# Antibody replacements against a Pseudomonas winged helix-turn-helix protein

The target is a winged helix-turn-helix domain-containing protein from Pseudomonas.

Target sequence: MNKKKADQTANHNHSPCHSTSAFAQRARILERLREGPADTLSLRCDLSVLMPAPRVLELKQRGFDIETHRISTIDENGTVHHGVALYVLREVAK

Starting antibody Fv, numbered sequentially along each chain: VH: QVQLVQSGAEVKKPGASVKVSCKAFGYTFTDGSIHWVRQAPGQGLEWVGWIDAGDGDTNYAQKFQGRVTMTRDTSISTAYMELSRLRSDDTAVYYCARSKRRSGIFDIWGQGTMVTVSS VL: DIQMTQSPSSVSASVGDRVTIACRASESVNWKLNWYQQRPGKAPQLLIYAAFILQSGVPSRFSGSGSGTDFTLTINSLQPEDFATYYCQQYFSYPFTFGGGTKLEIK

Co-folded model of the target and the binder:
Amino acid sequence: MNKKKADQTANHNHSPCHSTSAFAQRARILERLREGPADTLSLRCDLSVLMPAPRVLELKQRGFDIETHRISTIDENGTVHHGVALYVLREVAK
Amino acid sequence: QVQLVQSGAEVKKPGASVKVSCKAFGYTFTDGSIHWVRQAPGQGLEWVGWIDAGDGDTNYAQKFQGRVTMTRDTSISTAYMELSRLRSDDTAVYYCARSKRRSGIFDIWGQGTMVTVSS
Amino acid sequence: DIQMTQSPSSVSASVGDRVTIACRASESVNWKLNWYQQRPGKAPQLLIYAAFILQSGVPSRFSGSGSGTDFTLTINSLQPEDFATYYCQQYFSYPFTFGGGTKLEIK
Repeated sequence: MNKKKADQTANHNHSPCHSTSAFAQRARILERLREGPADTLSLRCDLSVLMPAPRVLELKQRGFDIETHRISTIDENGTVHHGVALYVLREVAK
Repeated sequence: QVQLVQSGAEVKKPGASVKVSCKAFGYTFTDGSIHWVRQAPGQGLEWVGWIDAGDGDTNYAQKFQGRVTMTRDTSISTAYMELSRLRSDDTAVYYCARSKRRSGIFDIWGQGTMVTVSS
Repeated sequence: DIQMTQSPSSVSASVGDRVTIACRASESVNWKLNWYQQRPGKAPQLLIYAAFILQSGVPSRFSGSGSGTDFTLTINSLQPEDFATYYCQQYFSYPFTFGGGTKLEIK
């Protein structure tokens, strides 16, 4: 019996998934990180962000307090990936 | 100032139903989900299910499917869990807990509601 | 369902000690693992999410580690207020499940 994935963002439709502008990609990433941590694989697969690292760097440069951590994770095919970025948005009181 | 406040203790007979309320304060209720978690006396924690406060969608643990109904009233920022056909092993403290948008991270918990089912 | 097994079920320790609590999942939950503290008569409180990220306001003496199936909560320099039961919880797949708890008693 296949277990159902609980990750809510896996079923989140939409967007203009065809929008490739850096602005649109940063907006999708930021919205997702406000819901909790996300790894690079999920940003590519679920949000259609081909190169998450540059987009996250741009968000950091724009003042968002995003931590980058390195983890191992399992993709949708069961393959283990090592050294994957996990991004965490911190709320900054200022 | 963010908090969840639950309704008071309930004593029920087997076969009855109970409806527990969970009122949210200090945050935008429709931006998150409310989960229900129960704890039998002296026992651990058991997830019952969630309701998305924004769209009303629900997900119930299979063991409760058919006996539990979760609803919410956005005008008063309140979630409800109703459990029917009660039996003695439903005796527990029932907690509501908030998460952001269907995540499984329970960052704010209500104080709990004791539900006692006895014949 | 993913079963979460905690060990030990209870531990006695002194103020100032380092305590380690283990949590094992019956199958991989990746990094989607939380830790909660429950003081007697109180609701649980979130300590750690995503295996190692401290919740805001949680003292730095708490830390989490692990991924996949094996996870650890560590309390450095145990304080009297740390007397509680600790639960792990996975949120990788439905139904969300908790470990059986570890009761920490202060000598």

All structures and binding outcomes here are computed predictions, untested by experiment.

## Trial 1: heavy-chain K100→R

Heavy-chain K100, in CDR-H3, rests against target E35 and forms a salt bridge with E91. Arginine is predicted to be tolerated without gain, so the starting design remains the running best. R100 keeps the positive charge and the E35 contact, though not the salt bridge.

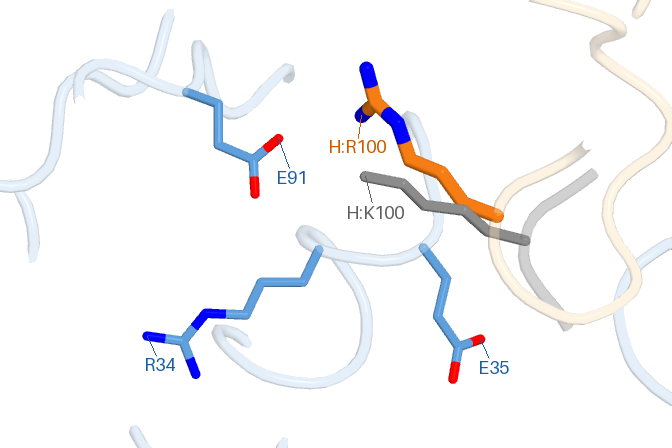
Heavy-chain K100→R near target R34, E35 and E91, with the old side chain gray, the new one orange and target residues blue. Dashes in these pictures mark polar contacts in a single prediction; the text follows the consensus of the predictions, so the two can differ.

## Trial 2: heavy-chain K100→R; light-chain S28→N, W31→Y, F96→Y

The same arginine now accompanies three light-chain replacements. Light-chain S28 grazes target I74, F96 contacts target A6, and W31 covers target P37, I71 and L86 while hydrogen-bonding to D39.

The combination comes out ahead in the prediction and becomes the running best. N28 settles against target I74, Y31 trades packing on P37 for D39 while keeping the hydrogen bond, and Y96 still meets A6. Light-chain K32 and Y91 also close on target D7. Snugger packing may contribute, but no single replacement can be credited.

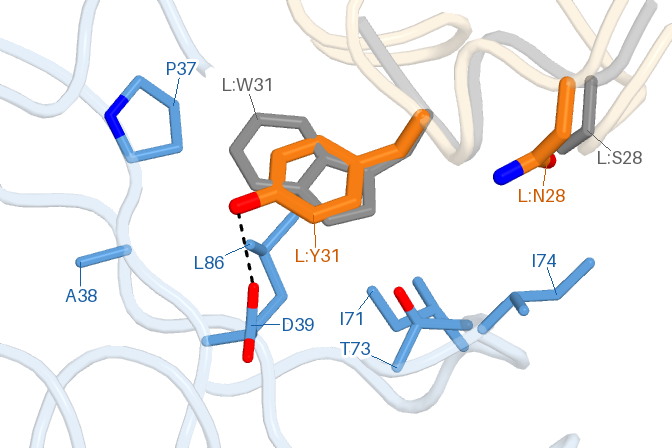
Light-chain W31→Y and S28→N with target P37, A38, D39, I71, T73, I74 and L86.

## Trial 3: heavy-chain N59→E, R100→I; light-chain Y49→W, Y94→M

Heavy-chain N59 has no stable partner, and R100 touches target E35. Light-chain Y49 contacts target P37 and hydrogen-bonds to R90, while Y94 bonds to the target A6 backbone.

The set comes out level in the prediction and is not kept. In a different pose, I100 meets target P37, W49 reaches H69, L86 and V88, and E59 and M94 make no lasting contact. New hydrophobic packing may offset the lost hydrogen bonds.

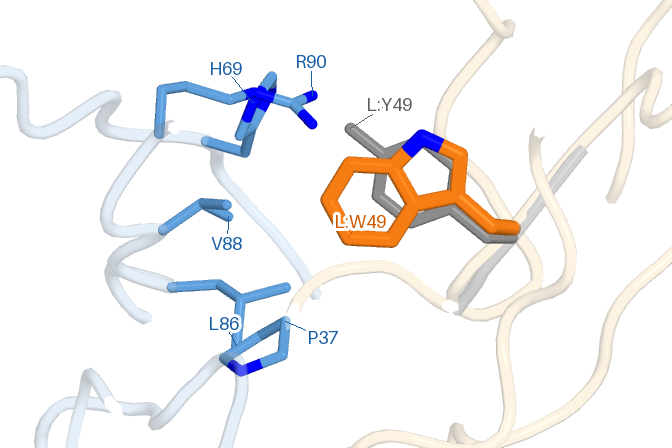
Light-chain Y49→W with target P37, H69, L86, V88 and R90, the old binder overlaid on the new pose.

## Trial 4: light-chain Y94→T

Light-chain Y94, in CDR-L3, both touches and hydrogen-bonds to target A6. Threonine is expected neither to help nor to hurt, and the running best stands. The pose shifts, T94 loses A6, and light-chain K32 and Y91 release target D7, suggesting that the target's N-terminal segment contributes little.

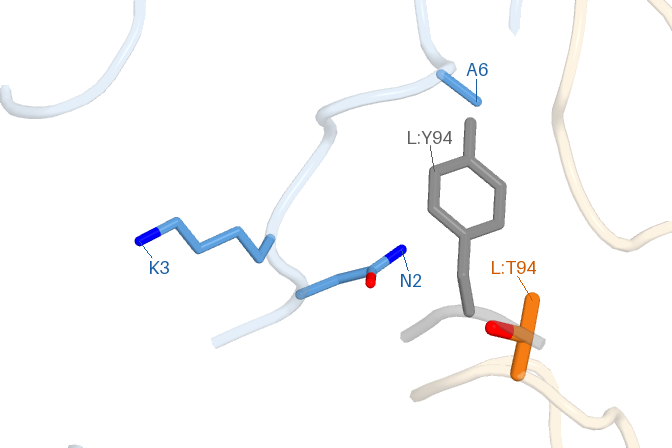
Light-chain Y94→T near target N2, K3 and A6.

## Trial 5: light-chain Y96→F

Light-chain Y96 lies against target A6. Removing its hydroxyl is predicted to be tolerated, but brings no advantage, and tyrosine stays. F96 has no persistent contact here, again implying that A6 is dispensable.

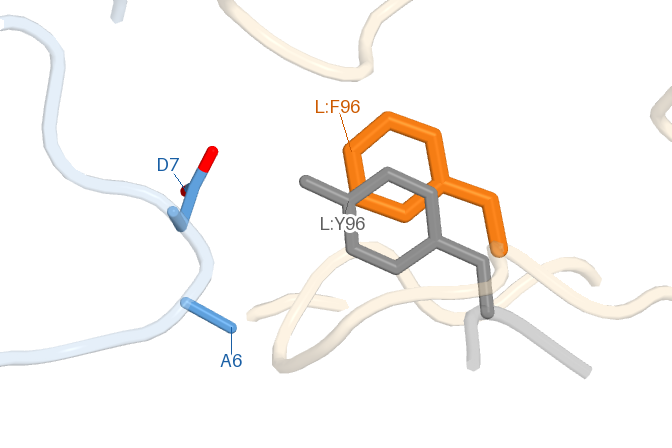
Light-chain Y96→F near target A6 and D7.

## Trial 6: heavy-chain G104→N

Heavy-chain G104 only brushes target D7. Asparagine comes out behind in the prediction and is dropped. It hydrogen-bonds to the target A6 backbone, but light-chain I53 loses target H69 and light-chain Y91 loses D7. A side chain here may disturb how CDR-H3 fits.

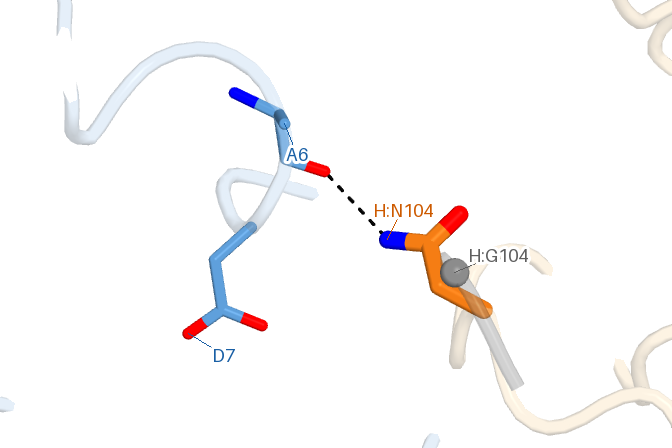
Heavy-chain G104→N near target A6 and D7.

## Trial 7: heavy-chain I105→V; light-chain I53→S, Y91→K, F92→W

Heavy-chain I105 skims target P37. Light-chain I53 sits on target H69 and V88, Y91 meets target D7, and F92 shares a backbone hydrogen bond with target A6.

These replacements are predicted to be severely damaging and are discarded. No reliable pose emerges, so new contacts cannot be described. Losing the hydrophobic I53 is one plausible cause among several.

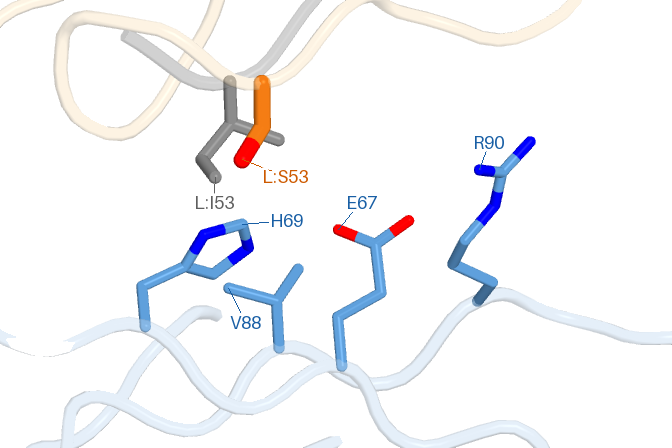
Light-chain I53→S with target E67, H69, V88 and R90.

## Trial 8: heavy-chain S33→A; light-chain N28→S, Y31→W, Y96→F

Heavy-chain S33 lacks a steady partner. The light-chain replacements restore starting residues where N28 touches target I74, Y31 touches D39, I71 and L86, and Y96 touches A6.

The variant roughly ties in the prediction and is not adopted. A33 stays unengaged, S28 loosens from target I74, W31 adds P37 and A38, and F96 holds A6. Since these reversions cost so little, the source of the gain in trial 2 remains uncertain.

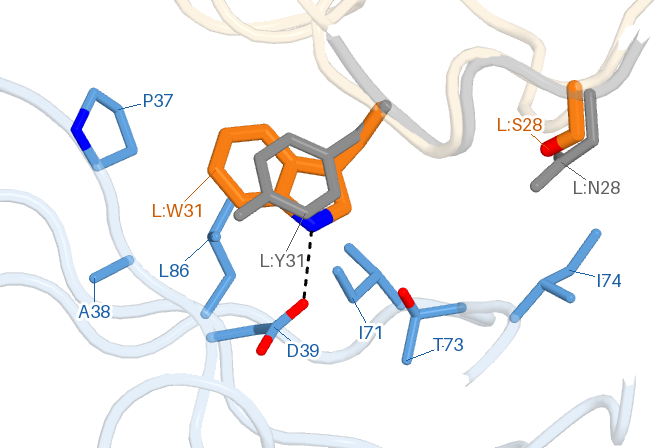
Light-chain Y31→W and N28→S with target P37, A38, D39, I71, T73, I74 and L86.

## Trial 9: light-chain Y31→N

Light-chain Y31 hydrogen-bonds to target D39 and lays its ring over I71 and L86. Asparagine is predicted to be tolerated, leaving the running best unchanged. The pose shifts, N31 only grazes I71 and L86, and light-chain K32 leaves target D7 and nears the like-charged R32. The contacts do not explain why these losses go unpenalized.

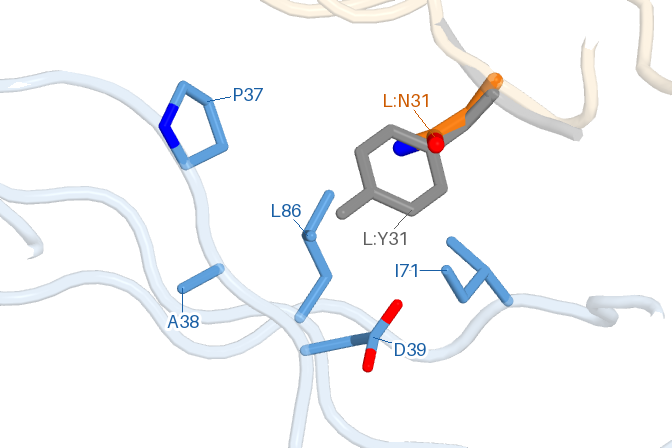
Light-chain Y31→N with target P37, A38, D39, I71 and L86.

## Trial 10: heavy-chain N59→S, I105→N; light-chain Y49→F, Y94→F

Heavy-chain N59 is unengaged and I105 scarcely reaches target P37. Light-chain Y49 and Y94 hydrogen-bond to target R90 and A6, respectively.

Together the replacements are expected to hurt, and none is kept. Both hydrogen bonds vanish, although F49 contacts target P37, V88 and R90. In the shifted pose, heavy-chain R101 leaves target E35 and heavy-chain R102 approaches target R32. Lost bonds and charge repulsion may both contribute.

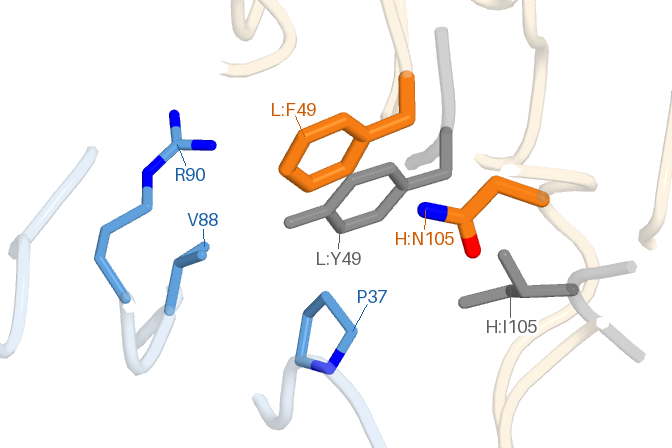
Light-chain Y49→F and heavy-chain I105→N with target P37, V88 and R90.

## Trial 11: heavy-chain R102→S

Heavy-chain R102 makes glancing contact with target A6, D7 and T9. The prediction puts serine behind, so arginine stays. S102 brushes only A6. Such faint contacts hardly explain the result, though positive charge may matter near the target's acidic residues.

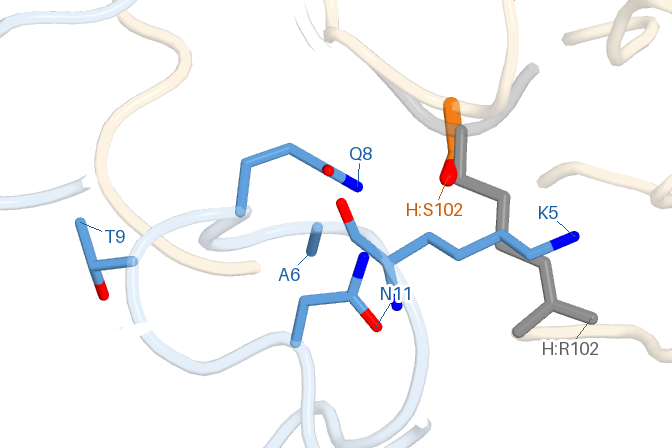
Heavy-chain R102→S near target K5, A6, Q8, T9 and N11.

## Trial 12: heavy-chain S103→G

Heavy-chain S103 lightly touches target D7 and E35. Glycine is predicted to be advantageous and joins the running best. G103 still grazes E35, while the pose shifts and light-chain K32 and Y91 let go of target D7. With no contact gained, the benefit may come from glycine's backbone freedom.

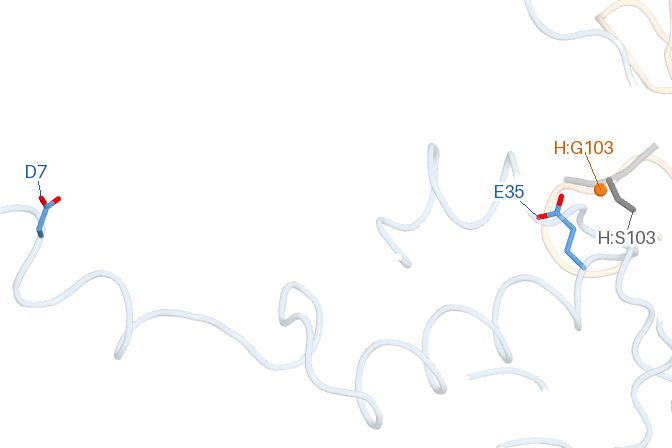
Heavy-chain S103→G near target D7 and E35.

## Trial 13: heavy-chain D52→Y

Heavy-chain D52, in CDR-H2, has no lasting target contact. Tyrosine is expected to help and is carried forward. Y52 is equally unengaged, but heavy-chain R102 gains a backbone hydrogen bond to target E35, and heavy-chain R101 lies against target R34 despite their like charges. The effect seems indirect, perhaps through repositioning of CDR-H3.

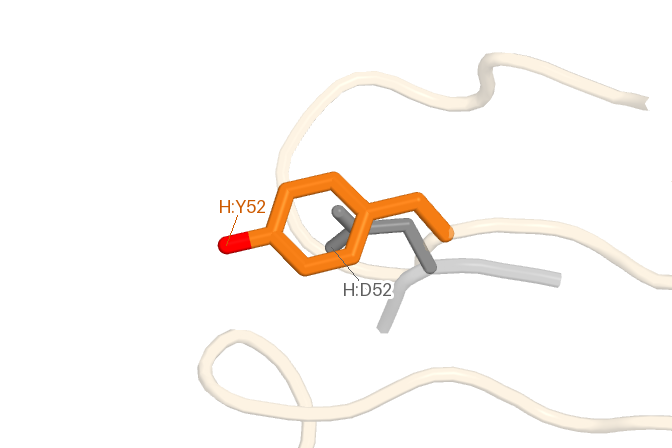
Heavy-chain D52→Y, with no target residue close enough to draw.

## Trial 14: heavy-chain R101→G, G103→S; light-chain I53→L, F92→N

Heavy-chain R101 forms a salt bridge with target E31 and contacts R34 and E35, which heavy-chain G103 also skims. Light-chain I53 covers target H69 and V88, while light-chain F92 is now free.

This variant falls behind in the prediction and is set aside. S103 bonds to the target E35 backbone, L53 adds P37, and N92 bonds to A6 through its backbone. However, G101 forfeits the salt bridge, and light-chain L54 loses its bond to target R90. These losses plausibly outweigh the gains, though no replacement is isolated.

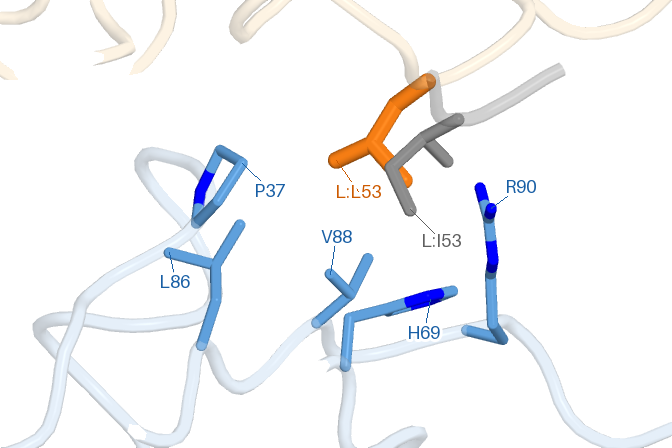
Light-chain I53→L with target P37, H69, L86, V88 and R90.

## Trial 15: heavy-chain N59→I

Heavy-chain N59 still has no stable partner. Isoleucine is predicted to be neutral and is not retained. It reaches target K3 in a shifted pose, another N-terminal contact of apparently little value.

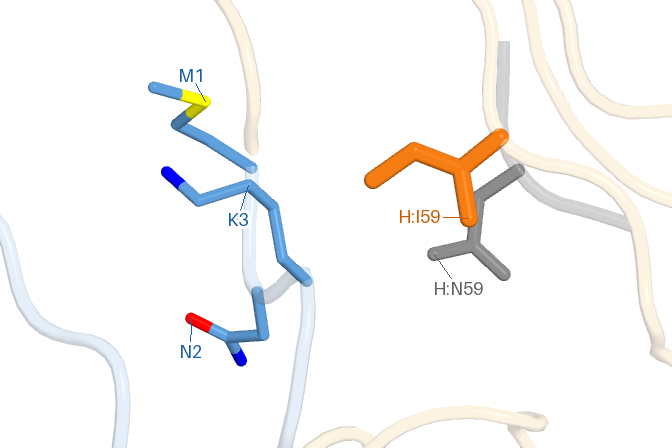
Heavy-chain N59→I near target M1, N2 and K3.

## Trial 16: light-chain Y31→W

Light-chain Y31 engages target D39, I71 and L86. Tryptophan comes out even in the prediction, so tyrosine remains. With a shift in pose, W31 keeps the D39 hydrogen bond and covers P37, I71 and L86. Either ring appears able to do the same job.

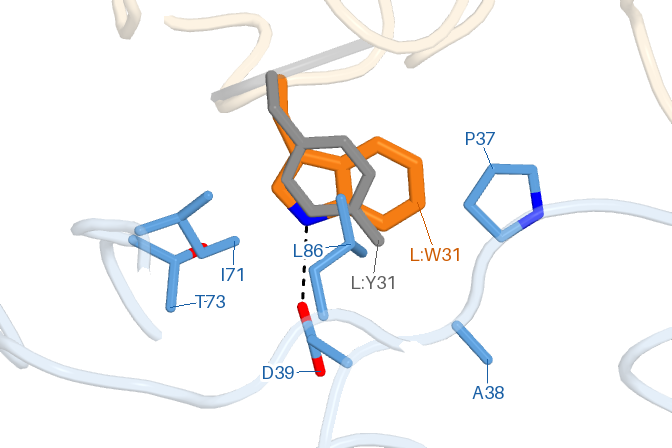
Light-chain Y31→W with target P37, A38, D39, I71, T73 and L86.

## Trial 17: light-chain I53→T

Light-chain I53, in CDR-L2, nestles against target H69 and V88. Threonine is predicted to be damaging and is rejected. T53 loses H69 and only skims V88 and R90, probably because it is too small and polar for this patch.

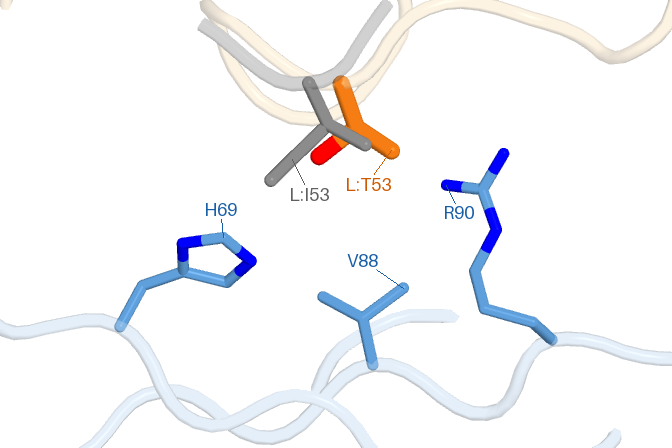
Light-chain I53→T with target H69, V88 and R90.

## The final design and the target's preferences

The overall best, from trial 13, comes out far ahead of the start in the prediction, with a confidently modelled interface. It carries heavy-chain D52→Y, K100→R and S103→G, and light-chain S28→N, W31→Y and F96→Y.

Final sequence: VH: QVQLVQSGAEVKKPGASVKVSCKAFGYTFTDGSIHWVRQAPGQGLEWVGWIYAGDGDTNYAQKFQGRVTMTRDTSISTAYMELSRLRSDDTAVYYCARSRRRGGIFDIWGQGTMVTVSS VL: DIQMTQSPSSVSASVGDRVTIACRASENVNYKLNWYQQRPGKAPQLLIYAAFILQSGVPSRFSGSGSGTDFTLTINSLQPEDFATYYCQQYFSYPYTFGGGTKLEIK

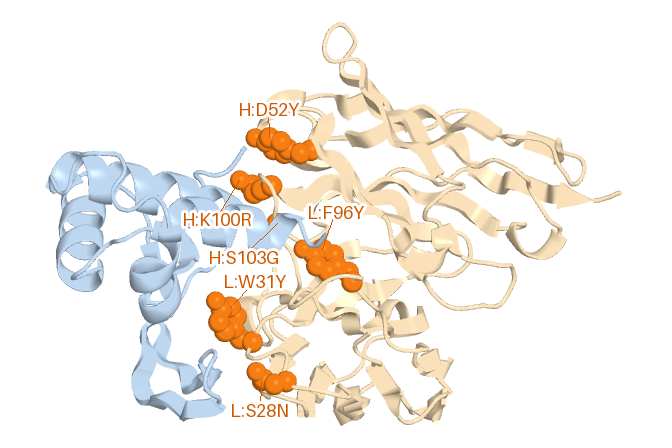
The final complex, with the target pale blue, the binder pale orange and side chains that differ from the start as orange spheres.

The predictions favor hydrophobic cover of the target's strands, with light-chain F52 on H69, I71 and L86, and light-chain I53 on H69 and V88. Around them, light-chain Y49 and A50 meet target P37, Y49 and the L54 backbone hydrogen-bond to target R90, and light-chain N28 and N30 engage target T73 and I74. Light-chain position 31 bonds to target D39 as tyrosine or tryptophan, although asparagine is tolerated.

In the heavy chain, they favor a basic CDR-H3, with R100 paired to target E91, R101 to E31, and the R102 backbone bonded to E35. Heavy-chain G103 and Y52 appear to assist indirectly.

They disfavor a small polar residue at light-chain 53, serine at heavy-chain 102 and asparagine at heavy-chain 104, and give little reward for added contacts with the target's N-terminal segment.